The target is an alpha/beta fold hydrolase.

Target sequence: MIEVVYFAHGMESGPWGSKIRLLADIATNRGLTVESPDYSHTRDGREREAQLCRLLEEDSRARLLVGSSMGGWVSCRAANQHPPVGLFLMAPAFEMPEHPSAMIPDGVPTWIIHGWDDDVVPPKQSLDRSVGHRLLLVPDGHRLGATFGELGGFFANCLDTLGAIESSPH

Starting minibinder sequence: MEDLEDDTEVTDKELKKFFKKIAKEQEKEGKNKDIIEFLIKLAKYFMKNHIGITAKQLRSGIFEIDNGDDIFR

The two are predicted to dock like this:
């Protein structure tokens, strides 16, 4: 059972942008704690990854990692080192210049939402990684600003699905 | 296509026709060629992998590719 949701915002946003506020409200309405660290001190994905990993090392709570754009890259990198209960990725930048490709870790249930009109992060990156996972393609661009209803519904489904998975201490 | 019921899975012919229409409309609007190429790739992906697309999905442009059965093992 998930106890906390960790948000990783994108390069040009902050920890409490409109997408994160929407999803945080959905999570807190379900009794979950939300953490949204501020990564704005660096544009370097590896520094953001190190920051998230340090936070996860000090946190024993079962978690869902949620990442947007570069934050999707960060979340996947951290998930490979500290496997979460699940991943929820928004227009994730699996491939970025001067960074190694991020991989979705084996055995971690993953939801991906991507605008098929995204001209910043090609939706092909998400389509190519959709086998074994859930992918929602929406008629929207990189920021997903026109499809907040679909985003919220997809996230609610993610939380409900992960809450329905019966688990014992691993 | 507009006269099909929401839950009706479209045929490959209808899928191809829809994406060809969208590609033509995007081209007339001067849209990015990469987006048009992605939509063509998406149509081929659905057909190659036998992913049924409903009339509702096609009209909305919202496509769910769900392999979540592996989550409940």
């Amino acid at each position: 059972m998930i106890e906390v949701v960790y948000f990783a915002h994108g390069m040009e946003s902050g920890p409490w942008g409109s997408k994160i506020r929407l999803l945080a409200d959905i999570a807190t309405n379900r009794g979950l704690t939300v953490e949204s660290p501020d990564y704005s001190h660096t544009r370097d994905g590896r520094e953001r990854e190190a920051q998230l990993c340090r936070l996860l090392e000090e946190d024993s709570r079962a978690r869902l990692l949620v990442g947007s754009s570069m934050g999707g890259w960060v979340s996947c990198r951290a998930a490979n080192q500290h496997p979460p209960v699940g991943l929820f990725l928004m227009a994730p930048a699996f491939e970025m210049p001067e960074h190694p490709s991020a991989m979705i870790p084996d055995g971690v249930p993953t939801w991906i939402i991507h605008g098929w009109d995204d001209d910043v992060v090609p939706p092909k990156q998400s389509l190519d990684r959709s086998v074994g996972h859930r992918l929602l393609l929406v008629p929207d661009g990189h920021r997903l600003g026109a499809t907040f209803g679909e985003l919220g519904g997809f996230f609610a489904n993610c939380l409900d699905t992960l809450g329905a998975i019966e688990s014992s201490p691993h | 296509m507009e006269d099909l019921e929401d839950d009706t899975e479209v045929t490959d012919k209808e899928l191809k026709k829809f994406f060809k229409k969208i590609a033509k409309e995007q081209e007339k609007e001067g849209k990015n060629k990469d987006i048009i190429e992605f939509l063509i790739k998406l149509a081929k992906y659905f057909m190659k992998n036998h992913i049924g697309i409903t009339a509702k999905q096609l009209r909305s442009g919202i496509f769910e590719i769900d392999n979540g059965d592996d989550i409940f093992r």

All structures and outcomes here were predicted by computer, and none has been tested in the laboratory.

The first step, Tyr45Leu in the binder's second helix, was computed to be unfavorable. Tyrosine had rested against the target's Leu127 and hydrogen-bonded to its Ser130. Leucine kept the nonpolar contact but has no hydroxyl, and the lost bond probably explains the cost. The starting design remained the incumbent, the best design so far.

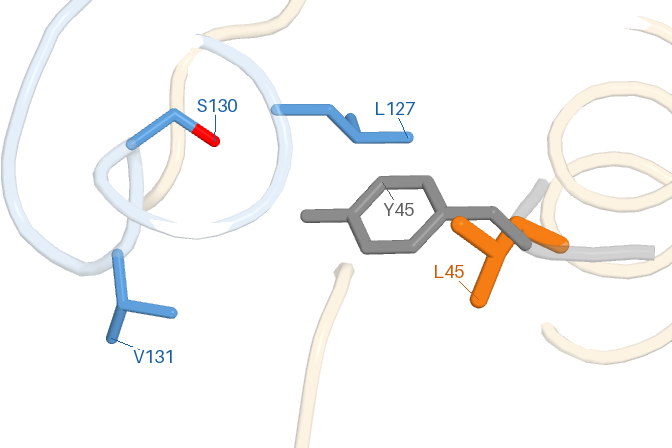
Tyr45Leu near the target's Leu127, Ser130 and Val131, with the old side chain gray, the new one orange and target residues blue. These views use one predicted model apiece and draw its polar contacts as dashes; the text counts only contacts that most of the models share.

Phe72Thr, in the binder's tail, left the modelled interface about the same. Neither the large ring nor the small polar side chain made lasting contact with the target, and the edit was not kept.

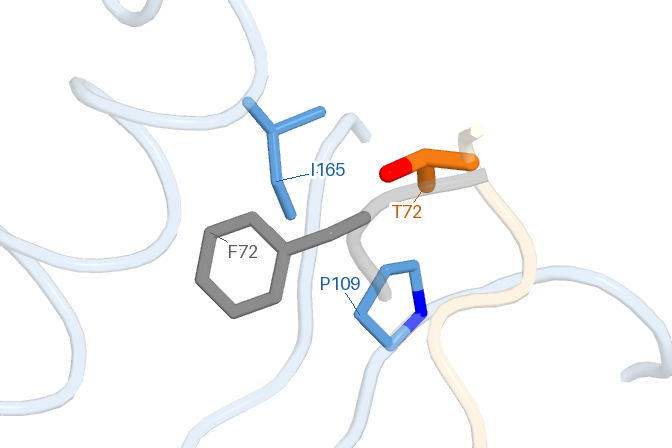
Phe72Thr with the target's Pro109 and Ile165, the old binder overlaid on the new pose.

Glu64Ala was also computed to be neutral. In the binder's strand, glutamate had lain against the target's Leu136, whereas alanine only grazed Leu135 and Leu136. That side-chain contact appeared to contribute little, and the incumbent stood.

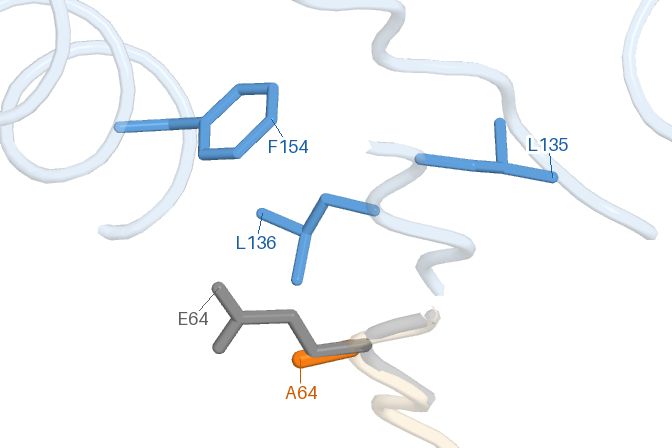
Glu64Ala beside the target's Leu135, Leu136 and Phe154.

With Phe72Ile, the prediction again hardly moved. Isoleucine found no stable partner on the target, so a branched hydrocarbon offered no more here than threonine had. Phenylalanine stayed.

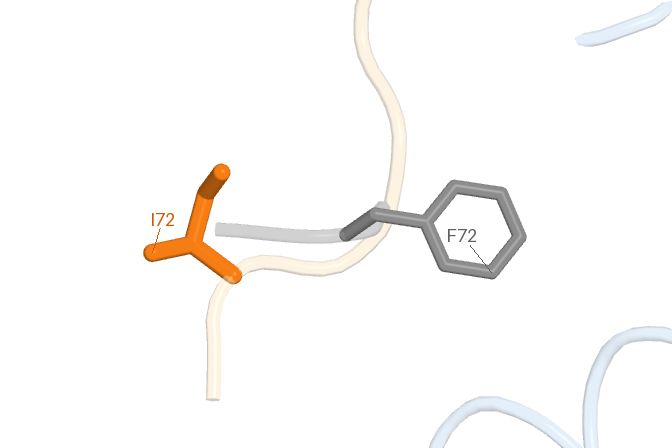
Phe72Ile, with the old binder overlaid on the new pose.

The modelled interface deteriorated sharply with Ile65Ser. This strand residue had both hydrogen-bonded to the backbone of the target's Leu135 and packed against that residue. The serine variant could not be placed on the target with confidence. Serine has the same backbone groups, so the likely loss was the hydrophobic bulk that supported the strand pairing.

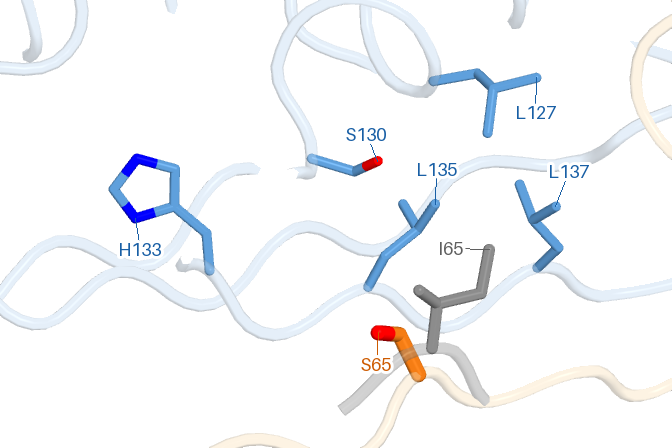
Ile65Ser among the target's Leu127, Ser130, His133, Leu135 and Leu137.

Phe38Tyr/Phe63Asn/Ile65Met was computed to be strongly unfavorable. The binder's Phe38 had nestled among the target's Trp116, Pro123, Lys124, Leu127 and Leu137. Its Phe63 had touched Trp116 and Leu137 and paired with the latter's backbone, while Ile65 paired with Leu135. No reliable binding arrangement emerged for the variant. Adding polar groups to this largely nonpolar patch may have been costly, but no single edit could be blamed.

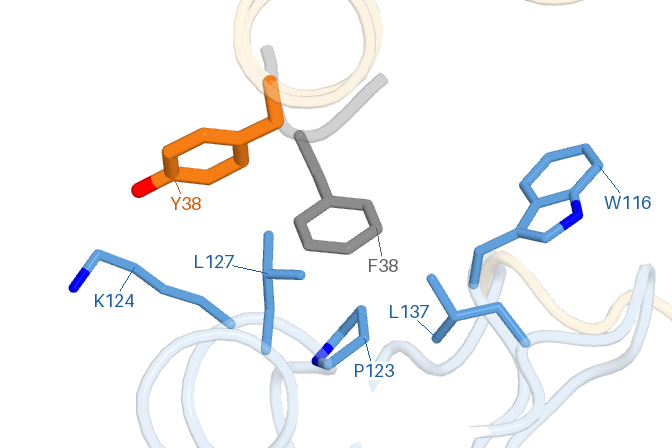
Phe38Tyr with the target's Trp116, Pro123, Lys124, Leu127 and Leu137, the variant overlaid on the earlier design's pose.

Glu64Val made no appreciable difference to the modelled interface. Valine generally suits strands, but like alanine it only brushed the target's Leu135 and Leu136. The starting design was still the incumbent.

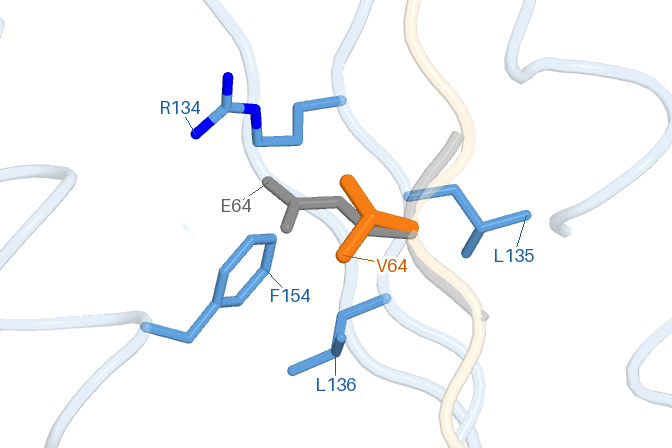
Glu64Val near the target's Arg134, Leu135, Leu136 and Phe154.

The modelled interface improved with Ile22Leu, in the binder's first helix. Isoleucine had made no consistent contact in the incumbent, while leucine settled against the target's Trp116. Leucine branches farther from the backbone and favors helices, which may have helped it meet the indole ring. Contact alone was an incomplete explanation, since Ile22 had also reached Trp116 in the Tyr45Leu and Glu64Val variants. The edit was carried forward.

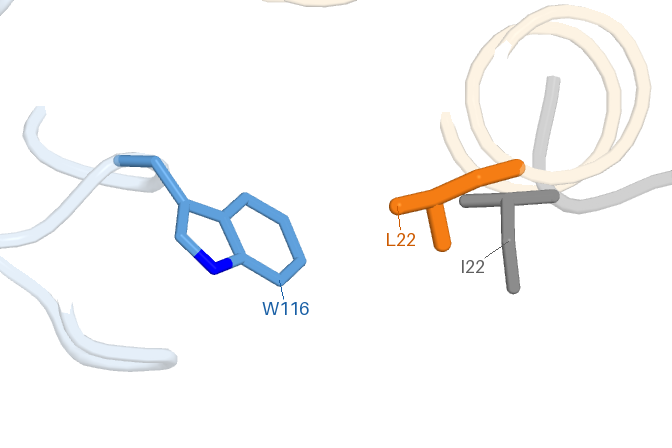
Ile22Leu beside the target's Trp116.

Asn67Pro, just past the binder's strand, was neutral in the prediction. Asparagine had touched the target's Val131 and formed a backbone hydrogen bond with His133. Proline, which lacks an amide hydrogen, lost that bond and lay against Gly132, His133 and Arg134 instead. The new packing may have offset the loss, but the edit was not adopted.

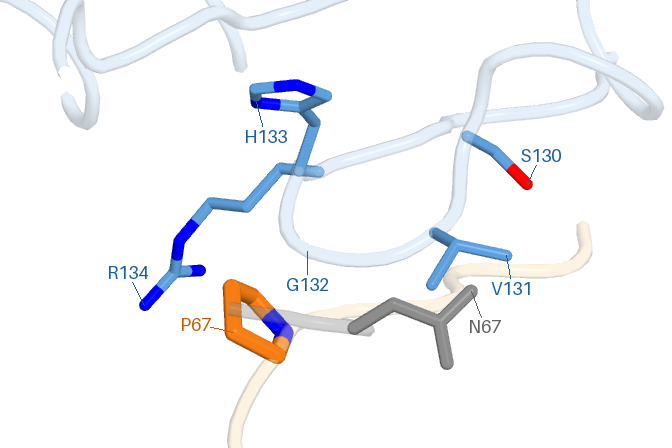
Asn67Pro along the target's Ser130, Val131, Gly132, His133 and Arg134.

Ile35Thr/Lys41Glu/Ile62Thr was computed to be favorable and gave a new incumbent. In the binder's second helix, Ile35 had pressed against the target's Asp117 and Asp119, whereas threonine hydrogen-bonded to Asp117 and also touched Trp116. Lys41 had sat near the like-charged Lys124 of the target, and glutamate formed a salt bridge there, though it also approached the negative Asp128. In the binder's loop, Thr62 retained the contact with Leu136 but gave up Pro139 and Glu150. The binder's Gln26 also came to rest on Trp116. Better matching of polarity and charge was a plausible cause, but the edits were never tested separately.

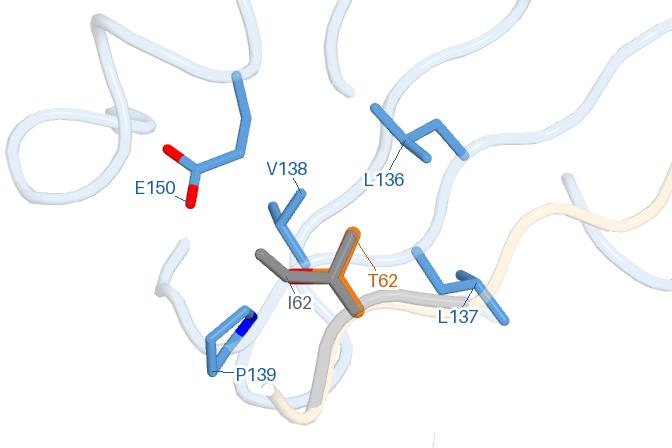
Ile62Thr near the target's Leu136, Leu137, Val138, Pro139 and Glu150.

Asp69His left the modelled interface essentially unchanged. In the binder's tail, aspartate had no regular partner, and histidine merely skimmed the target's Gly132 and Arg134. The incumbent was retained.

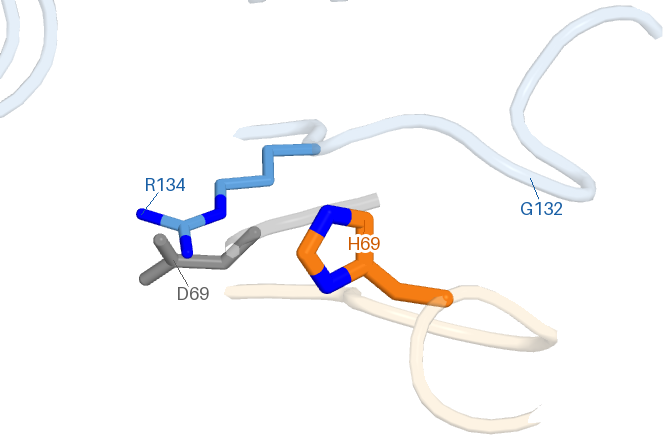
Asp69His with the target's Gly132 and Arg134, the old binder overlaid on the new pose.

Gly61Asn, in the loop before the binder's strand, improved the modelled interface. Glycine had offered only a backbone hydrogen bond to the target's Trp116. Asparagine preserved it and added a side chain that leaned on Pro139, probably the source of the gain. This variant became the incumbent.

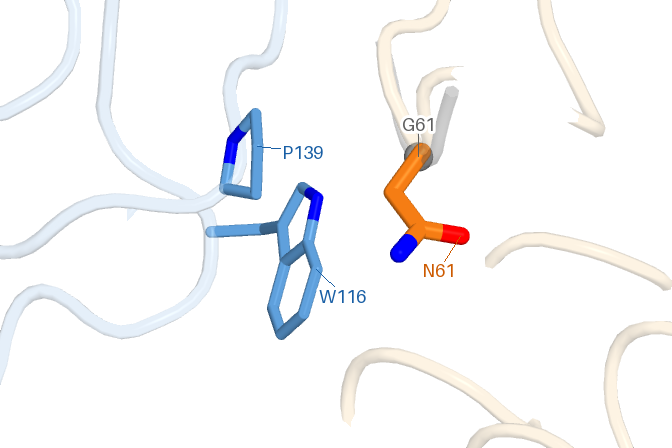
Gly61Asn with the target's Trp116 and Pro139.

Under Leu39Ala/Tyr45Trp/Thr62Asp, the modelled interface deteriorated severely. The binder's Leu39 had packed against the target's Trp116, Tyr45 had engaged Leu127 and Ser130, and Thr62 had touched Leu136. The variant's placement was too uncertain to yield new contacts. Each edit carried a chemical risk: alanine removed hydrophobic cover, tryptophan replaced a hydroxyl-bearing ring with a bulkier one, and aspartate put a charge beside a leucine. Their shares of the damage remained unknown.

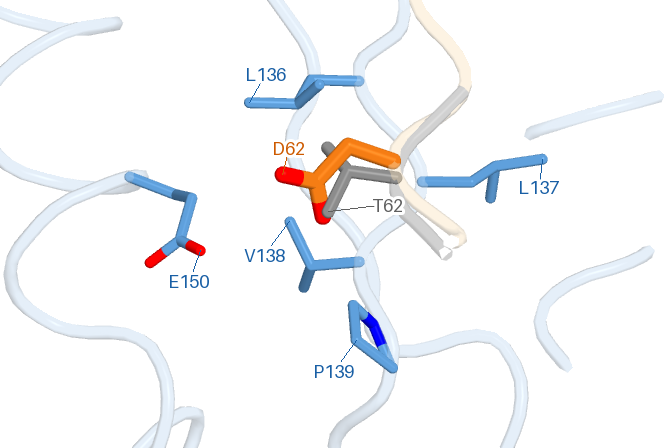
Thr62Asp beside the target's Leu136, Leu137, Val138, Pro139 and Glu150.

Gln26Thr, in the binder's first helix, was computed to be unfavorable. Glutamine had stretched to the target's Trp116, which the shorter threonine scarcely reached. Length appeared to matter here, and glutamine was kept.

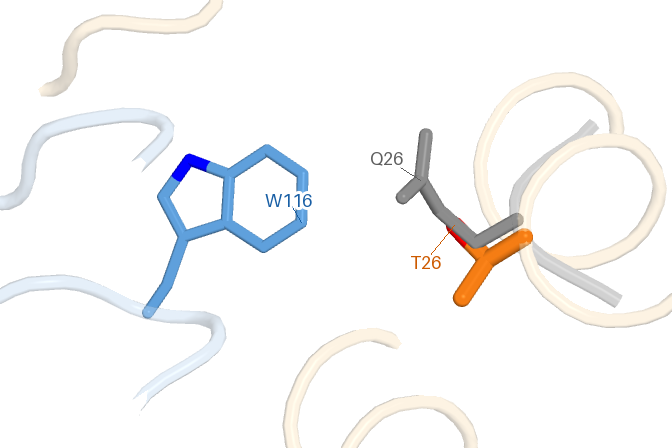
Gln26Thr next to the target's Trp116.

The modelled interface also deteriorated with Tyr45Lys, so the incumbent held. Lysine still lay against the target's Leu127 but made no hydrogen bond to Ser130. Two quite different replacements had now lost the same bond and fared worse, suggesting that tyrosine's value lay in pairing a nonpolar ring with a well-placed hydroxyl.

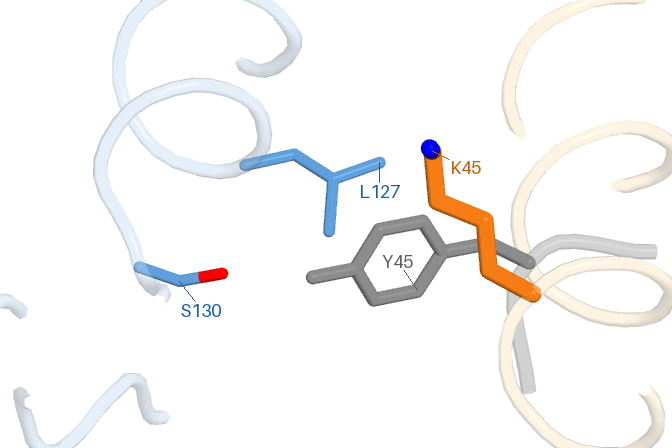
Tyr45Lys near the target's Leu127 and Ser130.

Glu64Leu was computed to be neither better nor worse, and was set aside. Leucine packed against the target's Leu136 just as glutamate had. Together with the alanine and valine results, this suggested that neither charge nor size mattered much at this position.

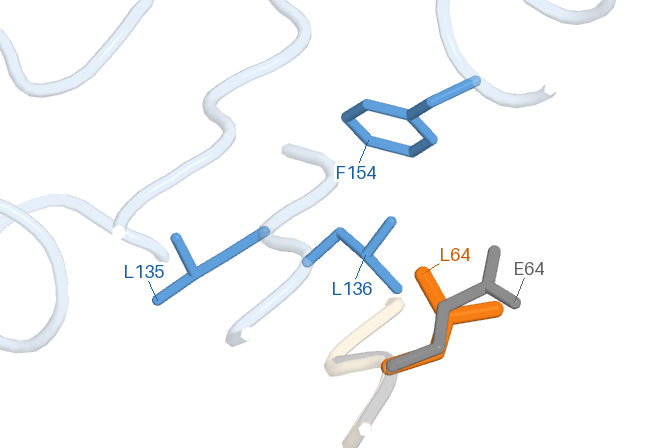
Glu64Leu with the target's Leu135, Leu136 and Phe154.

Ile65Leu produced no real change in the modelled interface, and isoleucine stayed. Leucine maintained both the backbone hydrogen bond and the packing with the target's Leu135. Set against the serine result, this implied a need for hydrophobic bulk, with some freedom in its shape.

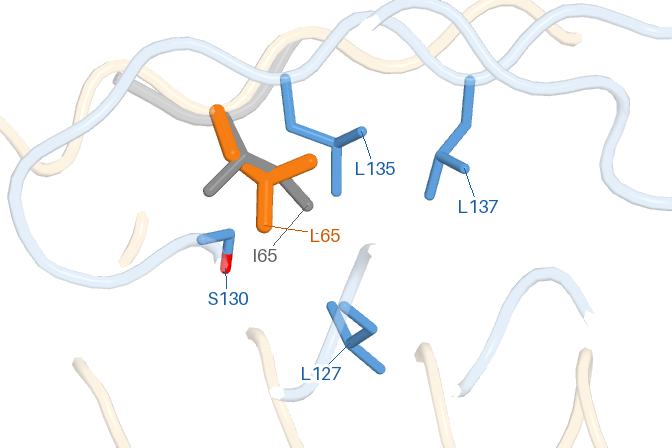
Ile65Leu among the target's Leu127, Ser130, Leu135 and Leu137.

The best design overall carried Ile22Leu/Ile35Thr/Lys41Glu/Gly61Asn/Ile62Thr. Its interface was confidently predicted and was computed to be far more favorable than that of the starting design.

Final minibinder sequence: MEDLEDDTEVTDKELKKFFKKLAKEQEKEGKNKDTIEFLIELAKYFMKNHIGITAKQLRSNTFEIDNGDDIFR

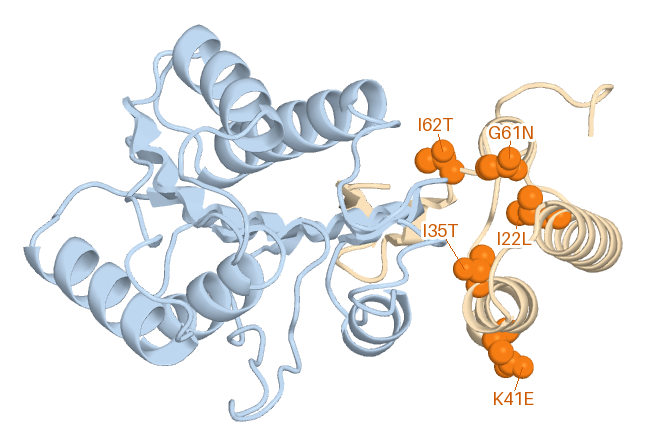
The whole final complex, with the target pale blue, the binder pale orange and the side chains that differ from the start as orange spheres.

Taken together, the predictions favored a binder that paired a strand with the target's Leu135 and Leu137 and covered the neighboring nonpolar surface. Binder position 65 needed a hydrophobic side chain such as isoleucine or leucine. Phe38, Leu39, Leu42 and Phe63 supplied much of the packing across the target's Trp116, Leu127 and Leu137, although none was tested alone. More contact around Trp116 accompanied better predictions, with leucine at binder position 22, the long glutamine at 26, and asparagine at 61 reaching the nearby Pro139.

Among the polar contacts, the predictions preferred the binder's Tyr45, with its hydrogen bond to the target's Ser130. The binder's Thr35 and Lys31 complemented the target's Asp117, and its Asp66 paired with Arg134. Thr35, Glu41 and Thr62 were supported only as a set, and the salt bridge from Glu41 to the target's Lys124 did not persist in the final model. Binder positions 64, 67, 69 and 72 tolerated the edits tried without gain. The predictions argued against a small polar residue at 65, a shorter side chain at 26, loss of the tyrosine at 45, and changing several of the central hydrophobic residues at once.